Notebook on an antibody Fv against the toxin RelE

An arginine stands out on the chosen face of this target, because it puts a positive charge among mostly greasy neighbours. The target is RelE, an addiction module toxin from Bacteroidia, and the sequence used here may be one domain of it. RelE toxins are known for cutting messenger RNA on the ribosome. The binder is an antibody Fv, made of a VH and a VL chain. Everything below, structures and outcomes alike, is computed; nothing has been measured at the bench.

Target, RelE: MRIISKKALQDFYSQYPDSKIPLENWYRIVKKEQWTCFTDIKKTFNTVDNVGNKRYIFNIKGNDYRIVTIIQFTI
Starting Fv, VH and VL: VH: EVQLQQSGVELVRAGSSVKMSCKASGYTITGSNINWVKQRPGQGLEWIGYNNAHNGNIAYNEKFKGKTTLTVDKSSSTAYMQLRSLTSEDSAVYFCARPLEPLFSPSKPYWGQGTTLTVSS VL: DIQMTQIPSSLSASLGDRVSISCRASQDVDVYLNWYQQKPDGTIKLLIYFTKLLDSGVPSRFSGSGSGTDYSLTISNLEQEDIATYFCQQINSYPVTFGGGTKLEIK

The two are predicted to dock like this:
Amino acid sequence: MRIISKKALQDFYSQYPDSKIPLENWYRIVKKEQWTCFTDIKKTFNTVDNVGNKRYIFNIKGNDYRIVTIIQFTI
Amino acid sequence: EVQLQQSGVELVRAGSSVKMSCKASGYTITGSNINWVKQRPGQGLEWIGYNNAHNGNIAYNEKFKGKTTLTVDKSSSTAYMQLRSLTSEDSAVYFCARPLEPLFSPSKPYWGQGTTLTVSS
Amino acid sequence: DIQMTQIPSSLSASLGDRVSISCRASQDVDVYLNWYQQKPDGTIKLLIYFTKLLDSGVPSRFSGSGSGTDYSLTISNLEQEDIATYFCQQINSYPVTFGGGTKLEIK
Repeated sequence: MRIISKKALQDFYSQYPDSKIPLENWYRIVKKEQWTCFTDIKKTFNTVDNVGNKRYIFNIKGNDYRIVTIIQFTI
Repeated sequence: EVQLQQSGVELVRAGSSVKMSCKASGYTITGSNINWVKQRPGQGLEWIGYNNAHNGNIAYNEKFKGKTTLTVDKSSSTAYMQLRSLTSEDSAVYFCARPLEPLFSPSKPYWGQGTTLTVSS
Repeated sequence: DIQMTQIPSSLSASLGDRVSISCRASQDVDVYLNWYQQKPDGTIKLLIYFTKLLDSGVPSRFSGSGSGTDYSLTISNLEQEDIATYFCQQINSYPVTFGGGTKLEIK
């Protein structure tokens, strides 16, 4: 599973300080998870969207922020 | 509640300059990329560029380099676009916007109502 | 620059009809494709982002699809309020570019 870099996360919440704690919580959860399919992600983040081409969109701090990720599942 | 409020109609002479405003209300502009878009009458939309007031990054569409200057006043939460050496080709509606970004973005895009520029000879 | 070609440039349809608007990119835009509505008064709003996701408050009669270079917007069960010009936009690479627009009229 490939996750956006921590540097990119830090660059974003330097611009949007109220996103820092929600994004750090999101990152911590995503790093621990061992997702094998989209359904697994949705159990943890029920608002996540699959938009194709391995791209998944997460909502952060309710509906205040979005993250576009590339996720490759390991079987 | 969150709005981008643009300056009104501008009527200016050819050869002069104009500076139009885009004021953020309901949030602080210093945390976002403000984009500018041109629409001539009956025409499509052209992206002019953006200004990120937080990190100072500015990008211009090459077609508008040299024509435009993008600035931000953090204290008033207002973005500005200056157009210089005006010609009739600059007569258009100009929008400011906080669009969705490819990797990270605020979830709510906002478009200003547009500023109509008319350039007379 | 990525060129965005919209087809048709205008169309006329009846209330209750289903219409589709095509948007083709000169290069793969990796689903980074948005749709906007511009009402006759000139106001612009986002309808669809990332090819198929509806923006908040957009009726479900709007749908988007596509991948690679070929994308479409579908409006089912046309209503009077759908009189507008529709634009696609790619945000995959700079400069951001828009389609030429599709003017929808209700006859």

Numbers run sequentially along each chain as shown. The arginine is target R55. Around it on the strands lie target V51, I57 and V68, with a second arginine, R66, close by. Another part of the site is helical and includes target F12, S14, Q15 and L23, while target I4, Y16, N53 and N63 sit in loops. A binder therefore meets greasy patches, polar edges and positive charge together. The starting Fv has no pose the model trusts, so the early trials can be described by their chemistry but not by reliable contacts. Each trial is compared with the parent sequence, meaning the best design so far.

Trial 1 is VL D55P, in CDR-L2. The replacement is predicted to weaken binding, and the parent sequence stays as it is. Aspartate is small and negatively charged; proline is uncharged and stiffens the backbone. Neither version settles into a dependable pose, so no contact can be named as lost, and the cause stays open.

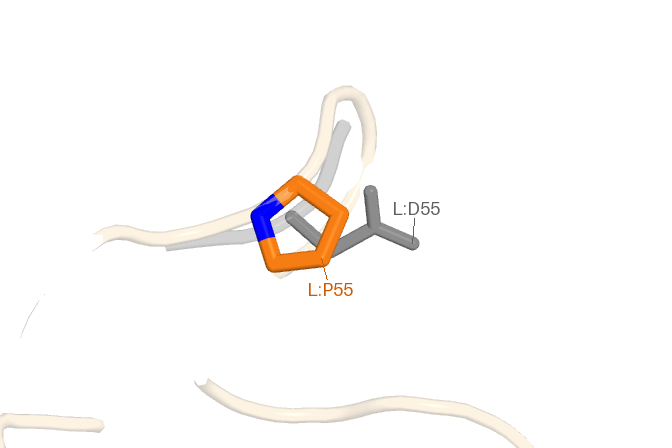
Close-up of VL D55P, with the old side chain gray and the new one orange, the old binder laid onto the new pose and no target residue close enough to be drawn. The close-ups each come from a single predicted structure, whose polar contacts are dashed; the discussion ignores those that don't recur across predictions.

Trial 2 is VH F104Y, in CDR-H3. In the event of this replacement, affinity for the target will probably decrease, according to the model, and F104 is kept. The two side chains share an aromatic ring, and tyrosine adds a polar hydroxyl. The placement of the loop is still uncertain both before and after. A tentative inference is that the added polarity is unwelcome if this position faces a greasy part of RelE.

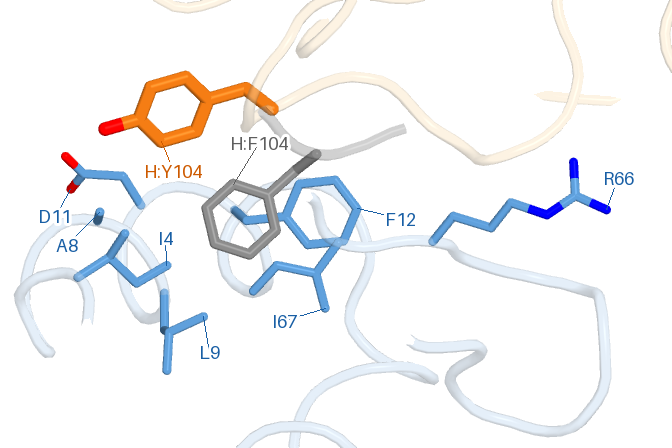
Close-up of VH F104Y, with target residues I4, A8, L9, D11, F12, R66 and I67 drawn.

Trial 3 is VL V31R, in CDR-L1. On the matter of this replacement, predicted binding suffers, and the valine remains. A compact greasy side chain gives way to a long, positively charged one. With no trustworthy contacts on either side of the change, charge is only a possible reason: the target already presents R55 and R66 in this site, and like charges repel.

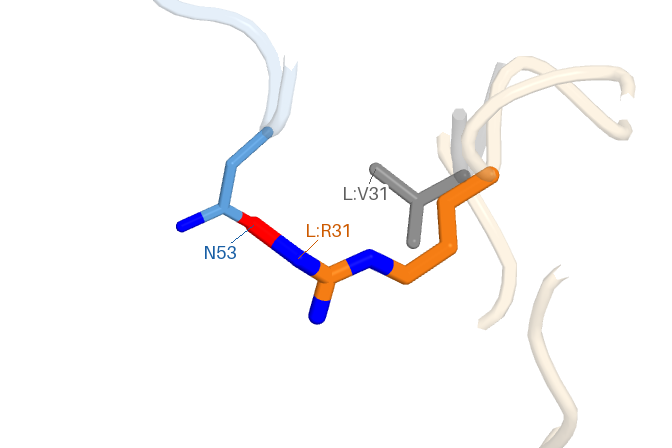
Close-up of VL V31R, the old binder laid onto the new pose, with target residue N53 drawn.

Trial 4 is VH S105D, in CDR-H3. In the presence of this replacement, binding to the target appears diminished in the model, so S105 stays. Serine is small and neutral, and aspartate brings a negative charge. On a site with two arginines that charge might be expected to help, yet the prediction goes the other way. The pose is too uncertain to say why.

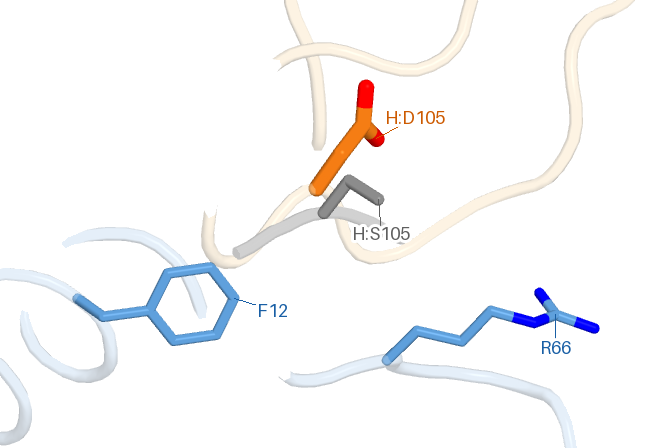
Close-up of VH S105D, with target residues F12 and R66 drawn.

Trial 5 is VH H54F, in CDR-H2. The replacement is predicted to weaken binding, and the parent sequence is unchanged. Histidine can form hydrogen bonds through its side chain; phenylalanine offers a ring without that ability. Lost polarity may matter, but no partner on the target can be identified with confidence in either version.

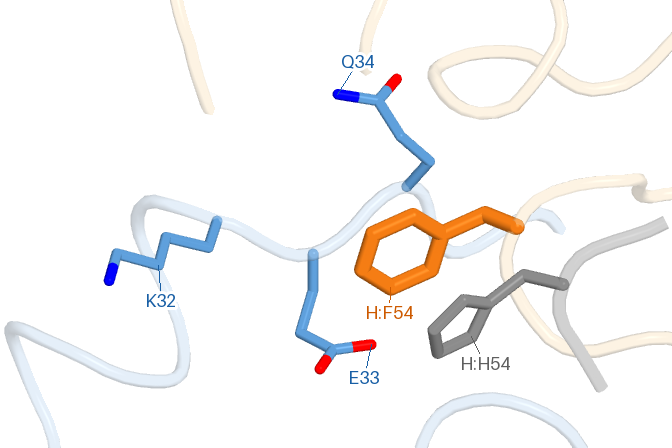
Close-up of VH H54F, the old binder laid onto the new pose, with target residues K32, E33 and Q34 drawn.

Trial 6 is VH P106W, in CDR-H3. In the event of this replacement, affinity will probably decrease by the model's reckoning, and the proline is retained. Tryptophan is far bulkier than proline and lacks its backbone constraint. Either difference could disturb the loop, but the interface is not resolved well enough to choose between them.

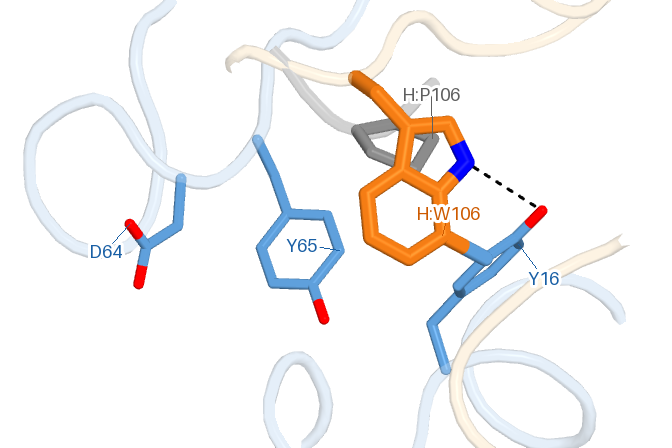
Close-up of VH P106W, with target residues Y16, D64 and Y65 drawn.

Trial 7 is VL Y32G, in CDR-L1. On the matter of this replacement, predicted binding suffers, and Y32 stays in the parent sequence. Glycine removes the whole side chain, both ring and hydroxyl, and leaves a more flexible backbone. The modelled interface is unreliable with either residue, so this trial alone cannot tell which part of the tyrosine is useful.

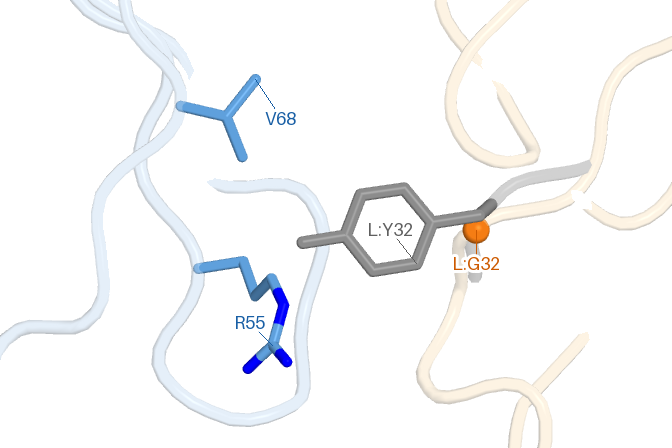
Close-up of VL Y32G, with target residues R55 and V68 drawn.

Trial 8 is VL Y32F, at the same CDR-L1 position. In the presence of this replacement, binding to the target appears enhanced in the model, and F32 is carried forward. Tyrosine had no dependable contacts; F32 now rests against target R55 and V68 in a pose the model trusts. Taken with the glycine result, this suggests that the greasy ring is worth keeping here while the hydroxyl is dispensable.

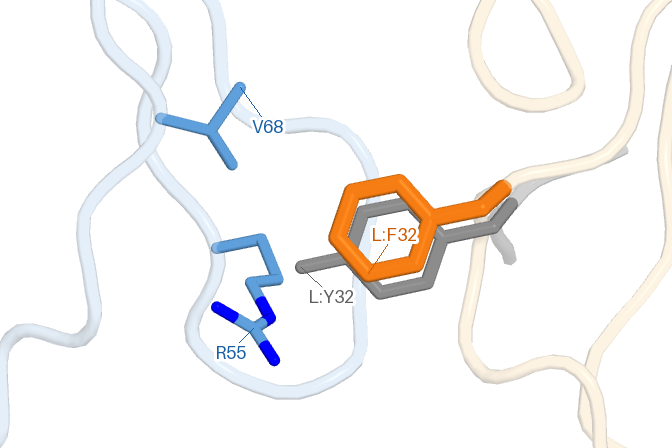
Close-up of VL Y32F, with target residues R55 and V68 drawn.

Trial 9 is VH L103Y, in CDR-H3, made on the parent that now carries VL F32. The replacement is predicted to improve binding, and Y103 joins the parent sequence. The backbone at 103 hydrogen-bonds to the backbone of target V68 before and after, so that link does not account for the gain. Elsewhere, the backbone of VH G31 picks up a hydrogen bond to target Q15. That may contribute, though nothing ties it directly to the new side chain.

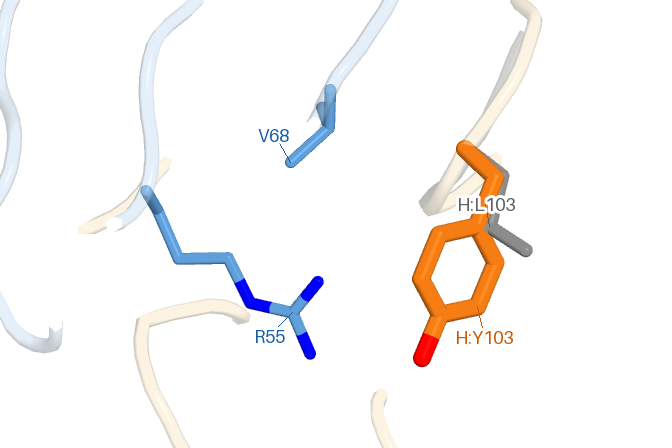
Close-up of VH L103Y, with target residues R55 and V68 drawn.

Trial 10 joins VH S105M, in CDR-H3, with VL D30Q, in CDR-L1. In the event of both replacements, affinity will probably decrease, and by a large margin in the model; neither is kept. In the parent, the backbone of S105 bonds to the backbone of target R66, while D30 hydrogen-bonds to target N53 and forms a salt bridge with target R55. With the pair in place, the model no longer commits to a pose. Neutral glutamine cannot make that salt bridge, which is a likely cost, but the trial does not separate it from the effect of the methionine.

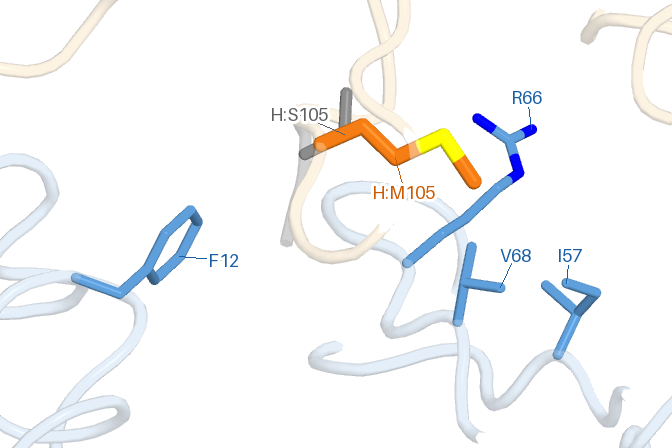
Close-up of VH S105M, with target residues F12, I57, R66 and V68 drawn.

Trial 11 joins VH S32D, in CDR-H1, with VH F104I, in CDR-H3. On the matter of this pair, predicted binding improves, and both residues enter the parent sequence. S32 had only slight contact with target Q15 and Y16; D32 hydrogen-bonds to Y16. F104 sat against target I4, A8, L9, F12 and I67; I104 keeps I4, F12 and I67, gives up A8 and L9, and reaches L23. VH N52 also gains a hydrogen bond to Q15, while G31 loses its own bond to that residue. The new polar contacts may explain the gain, but the two replacements cannot be credited separately.

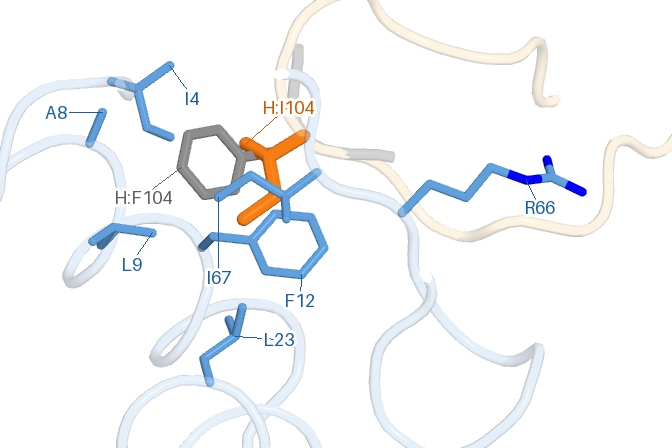
Close-up of VH F104I, with target residues I4, A8, L9, F12, L23, R66 and I67 drawn.

Trial 12 returns to VH H54F, now on the improved parent. In the presence of this replacement, binding to the target appears unaffected in the model, and H54 is kept. The histidine side chain hydrogen-bonds to target S14, at both its side chain and its backbone, and lies against S14 and Q15. Phenylalanine loses the hydrogen bonds but still covers both residues. Its greasier ring may make up for the lost polarity in this context, which was not so in the earlier, unsettled parent.

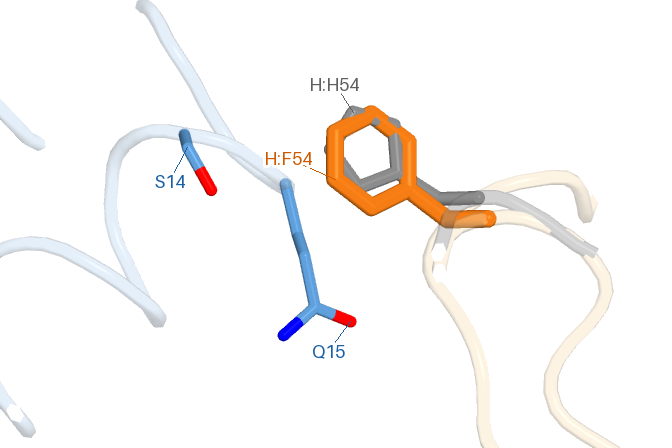
Close-up of VH H54F, with target residues S14 and Q15 drawn.

Trial 13 is VH S107W, in CDR-H3. The replacement is predicted to weaken binding greatly, and S107 stays. The serine side chain hydrogen-bonds to the backbone of target N63 and Y65, and the loop's own backbone bonds to D64 and R66. Tryptophan keeps the backbone bonds and touches N63, D64 and R66, but the side-chain bonds vanish. VH I104 also loses I4, and VL F32 loses R55. A large ring in place of a small polar group seems a poor exchange.

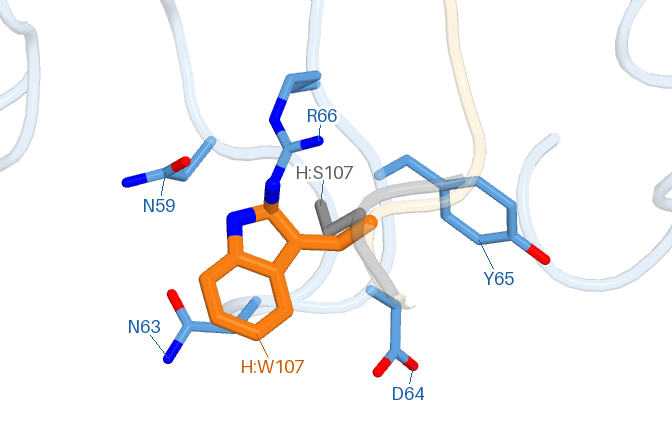
Close-up of VH S107W, with target residues N59, N63, D64, Y65 and R66 drawn.

Trial 14 is VL F50I, in CDR-L2. In the event of this replacement, affinity will probably stay put, as the model sees it, and the parent keeps F50. The phenylalanine lies against target I57 and V68; isoleucine holds I57 and exchanges V68 for V51. VL V31 gains contact with G52, while VH S107 and VL Y49 each lose a hydrogen bond to R66. One greasy side chain for another appears to preserve enough contact to balance these shifts.

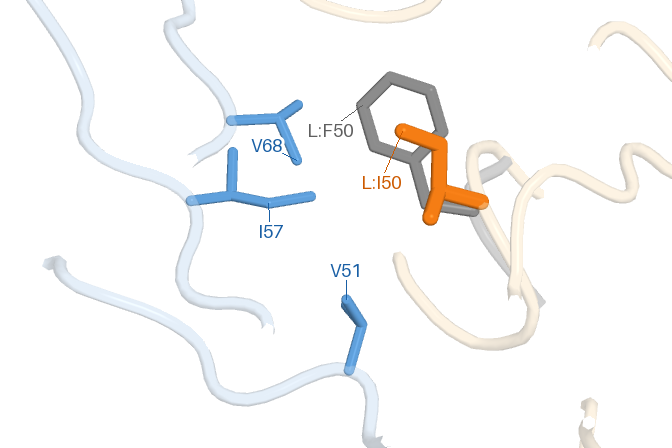
Close-up of VL F50I, with target residues V51, I57 and V68 drawn.

Trial 15 joins VH N52L, in CDR-H2, with VL L53Y, in CDR-L2. On the matter of this pair, predicted binding suffers badly, and neither is retained. N52 hydrogen-bonds to target Q15; leucine can only lie against it. L53 covers target D49, V51 and I57, whereas tyrosine gains a hydrogen bond to D49 but gives up I57. G31 also loses its backbone bond to Y16, and V31 its contact with R55, though D30 gains contact with R55. Losing polarity at 52 is a plausible cost, but the share owed to each replacement is unknown.

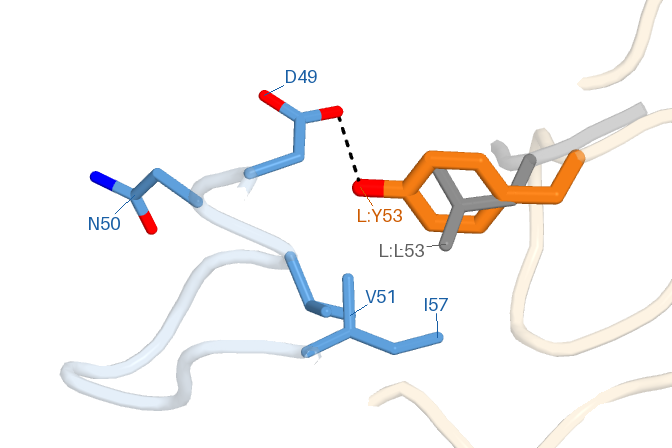
Close-up of VL L53Y, with target residues D49, N50, V51 and I57 drawn.

Trial 16 joins VH I104L with VH S107Y, both in CDR-H3. In the presence of this pair, binding to the target appears greatly diminished in the model, and the parent sequence stands. L104 keeps target I4, F12 and I67 but loses L23. Y107 keeps the backbone bonds to D64 and R66 and gains contact with N63, yet loses the serine side chain's bonds to the backbone of N63 and Y65. As with tryptophan, bulk at 107 coincides with a large predicted loss, although here the leucine may share the blame.

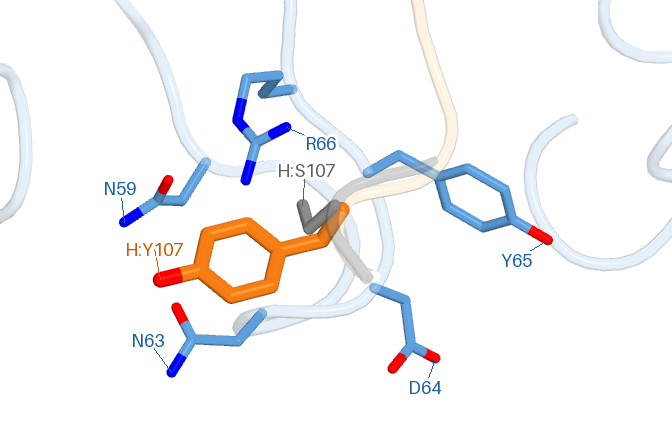
Close-up of VH S107Y, with target residues N59, N63, D64, Y65 and R66 drawn.

The best design overall is therefore the parent left by trial 11, carrying VL Y32F with VH L103Y, S32D and F104I. It is predicted to bind far better than the starting Fv, in a pose the model trusts.

Final Fv, VH and VL: VH: EVQLQQSGVELVRAGSSVKMSCKASGYTITGDNINWVKQRPGQGLEWIGYNNAHNGNIAYNEKFKGKTTLTVDKSSSTAYMQLRSLTSEDSAVYFCARPLEPYISPSKPYWGQGTTLTVSS VL: DIQMTQIPSSLSASLGDRVSISCRASQDVDVFLNWYQQKPDGTIKLLIYFTKLLDSGVPSRFSGSGSGTDYSLTISNLEQEDIATYFCQQINSYPVTFGGGTKLEIK

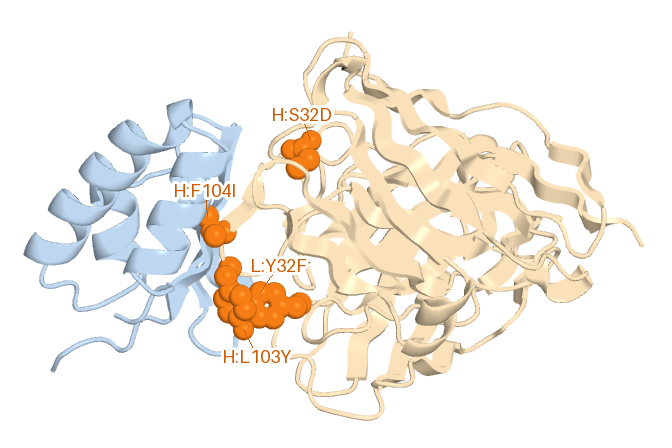
The whole final complex, with the target pale blue, the binder pale orange and the side chains that differ from the start shown as orange spheres.

What the predictions favor at this site is a greasy core with polar contacts around it. In CDR-H3, position 104 calls for a greasy side chain against target I4, F12, L23 and I67. Isoleucine is the preferred choice so far, though it arrived together with S32D; tyrosine fared worse in the early, unsettled parent. Position 107 wants to stay small and polar, since serine reaches the backbone of N63 and Y65, and both large aromatic replacements came with large predicted losses.

In VL, position 32 favors an aromatic ring without a hydroxyl, against R55 and V68. Position 50 accepts either phenylalanine or isoleucine, so greasiness appears to matter more there than exact shape. D30 pairs its negative charge with R55 and is probably worth keeping, though its loss was tested only alongside S105M.

Toward the target's helix, polar side chains look useful: D32 for Y16, and N52 for Q15, both with the doubt that comes from paired trials. H54 is more forgiving once the pose is settled. The things to avoid are bulk at VH 107, removal of the ring at VL 32 and, more tentatively, added positive charge at VL 31.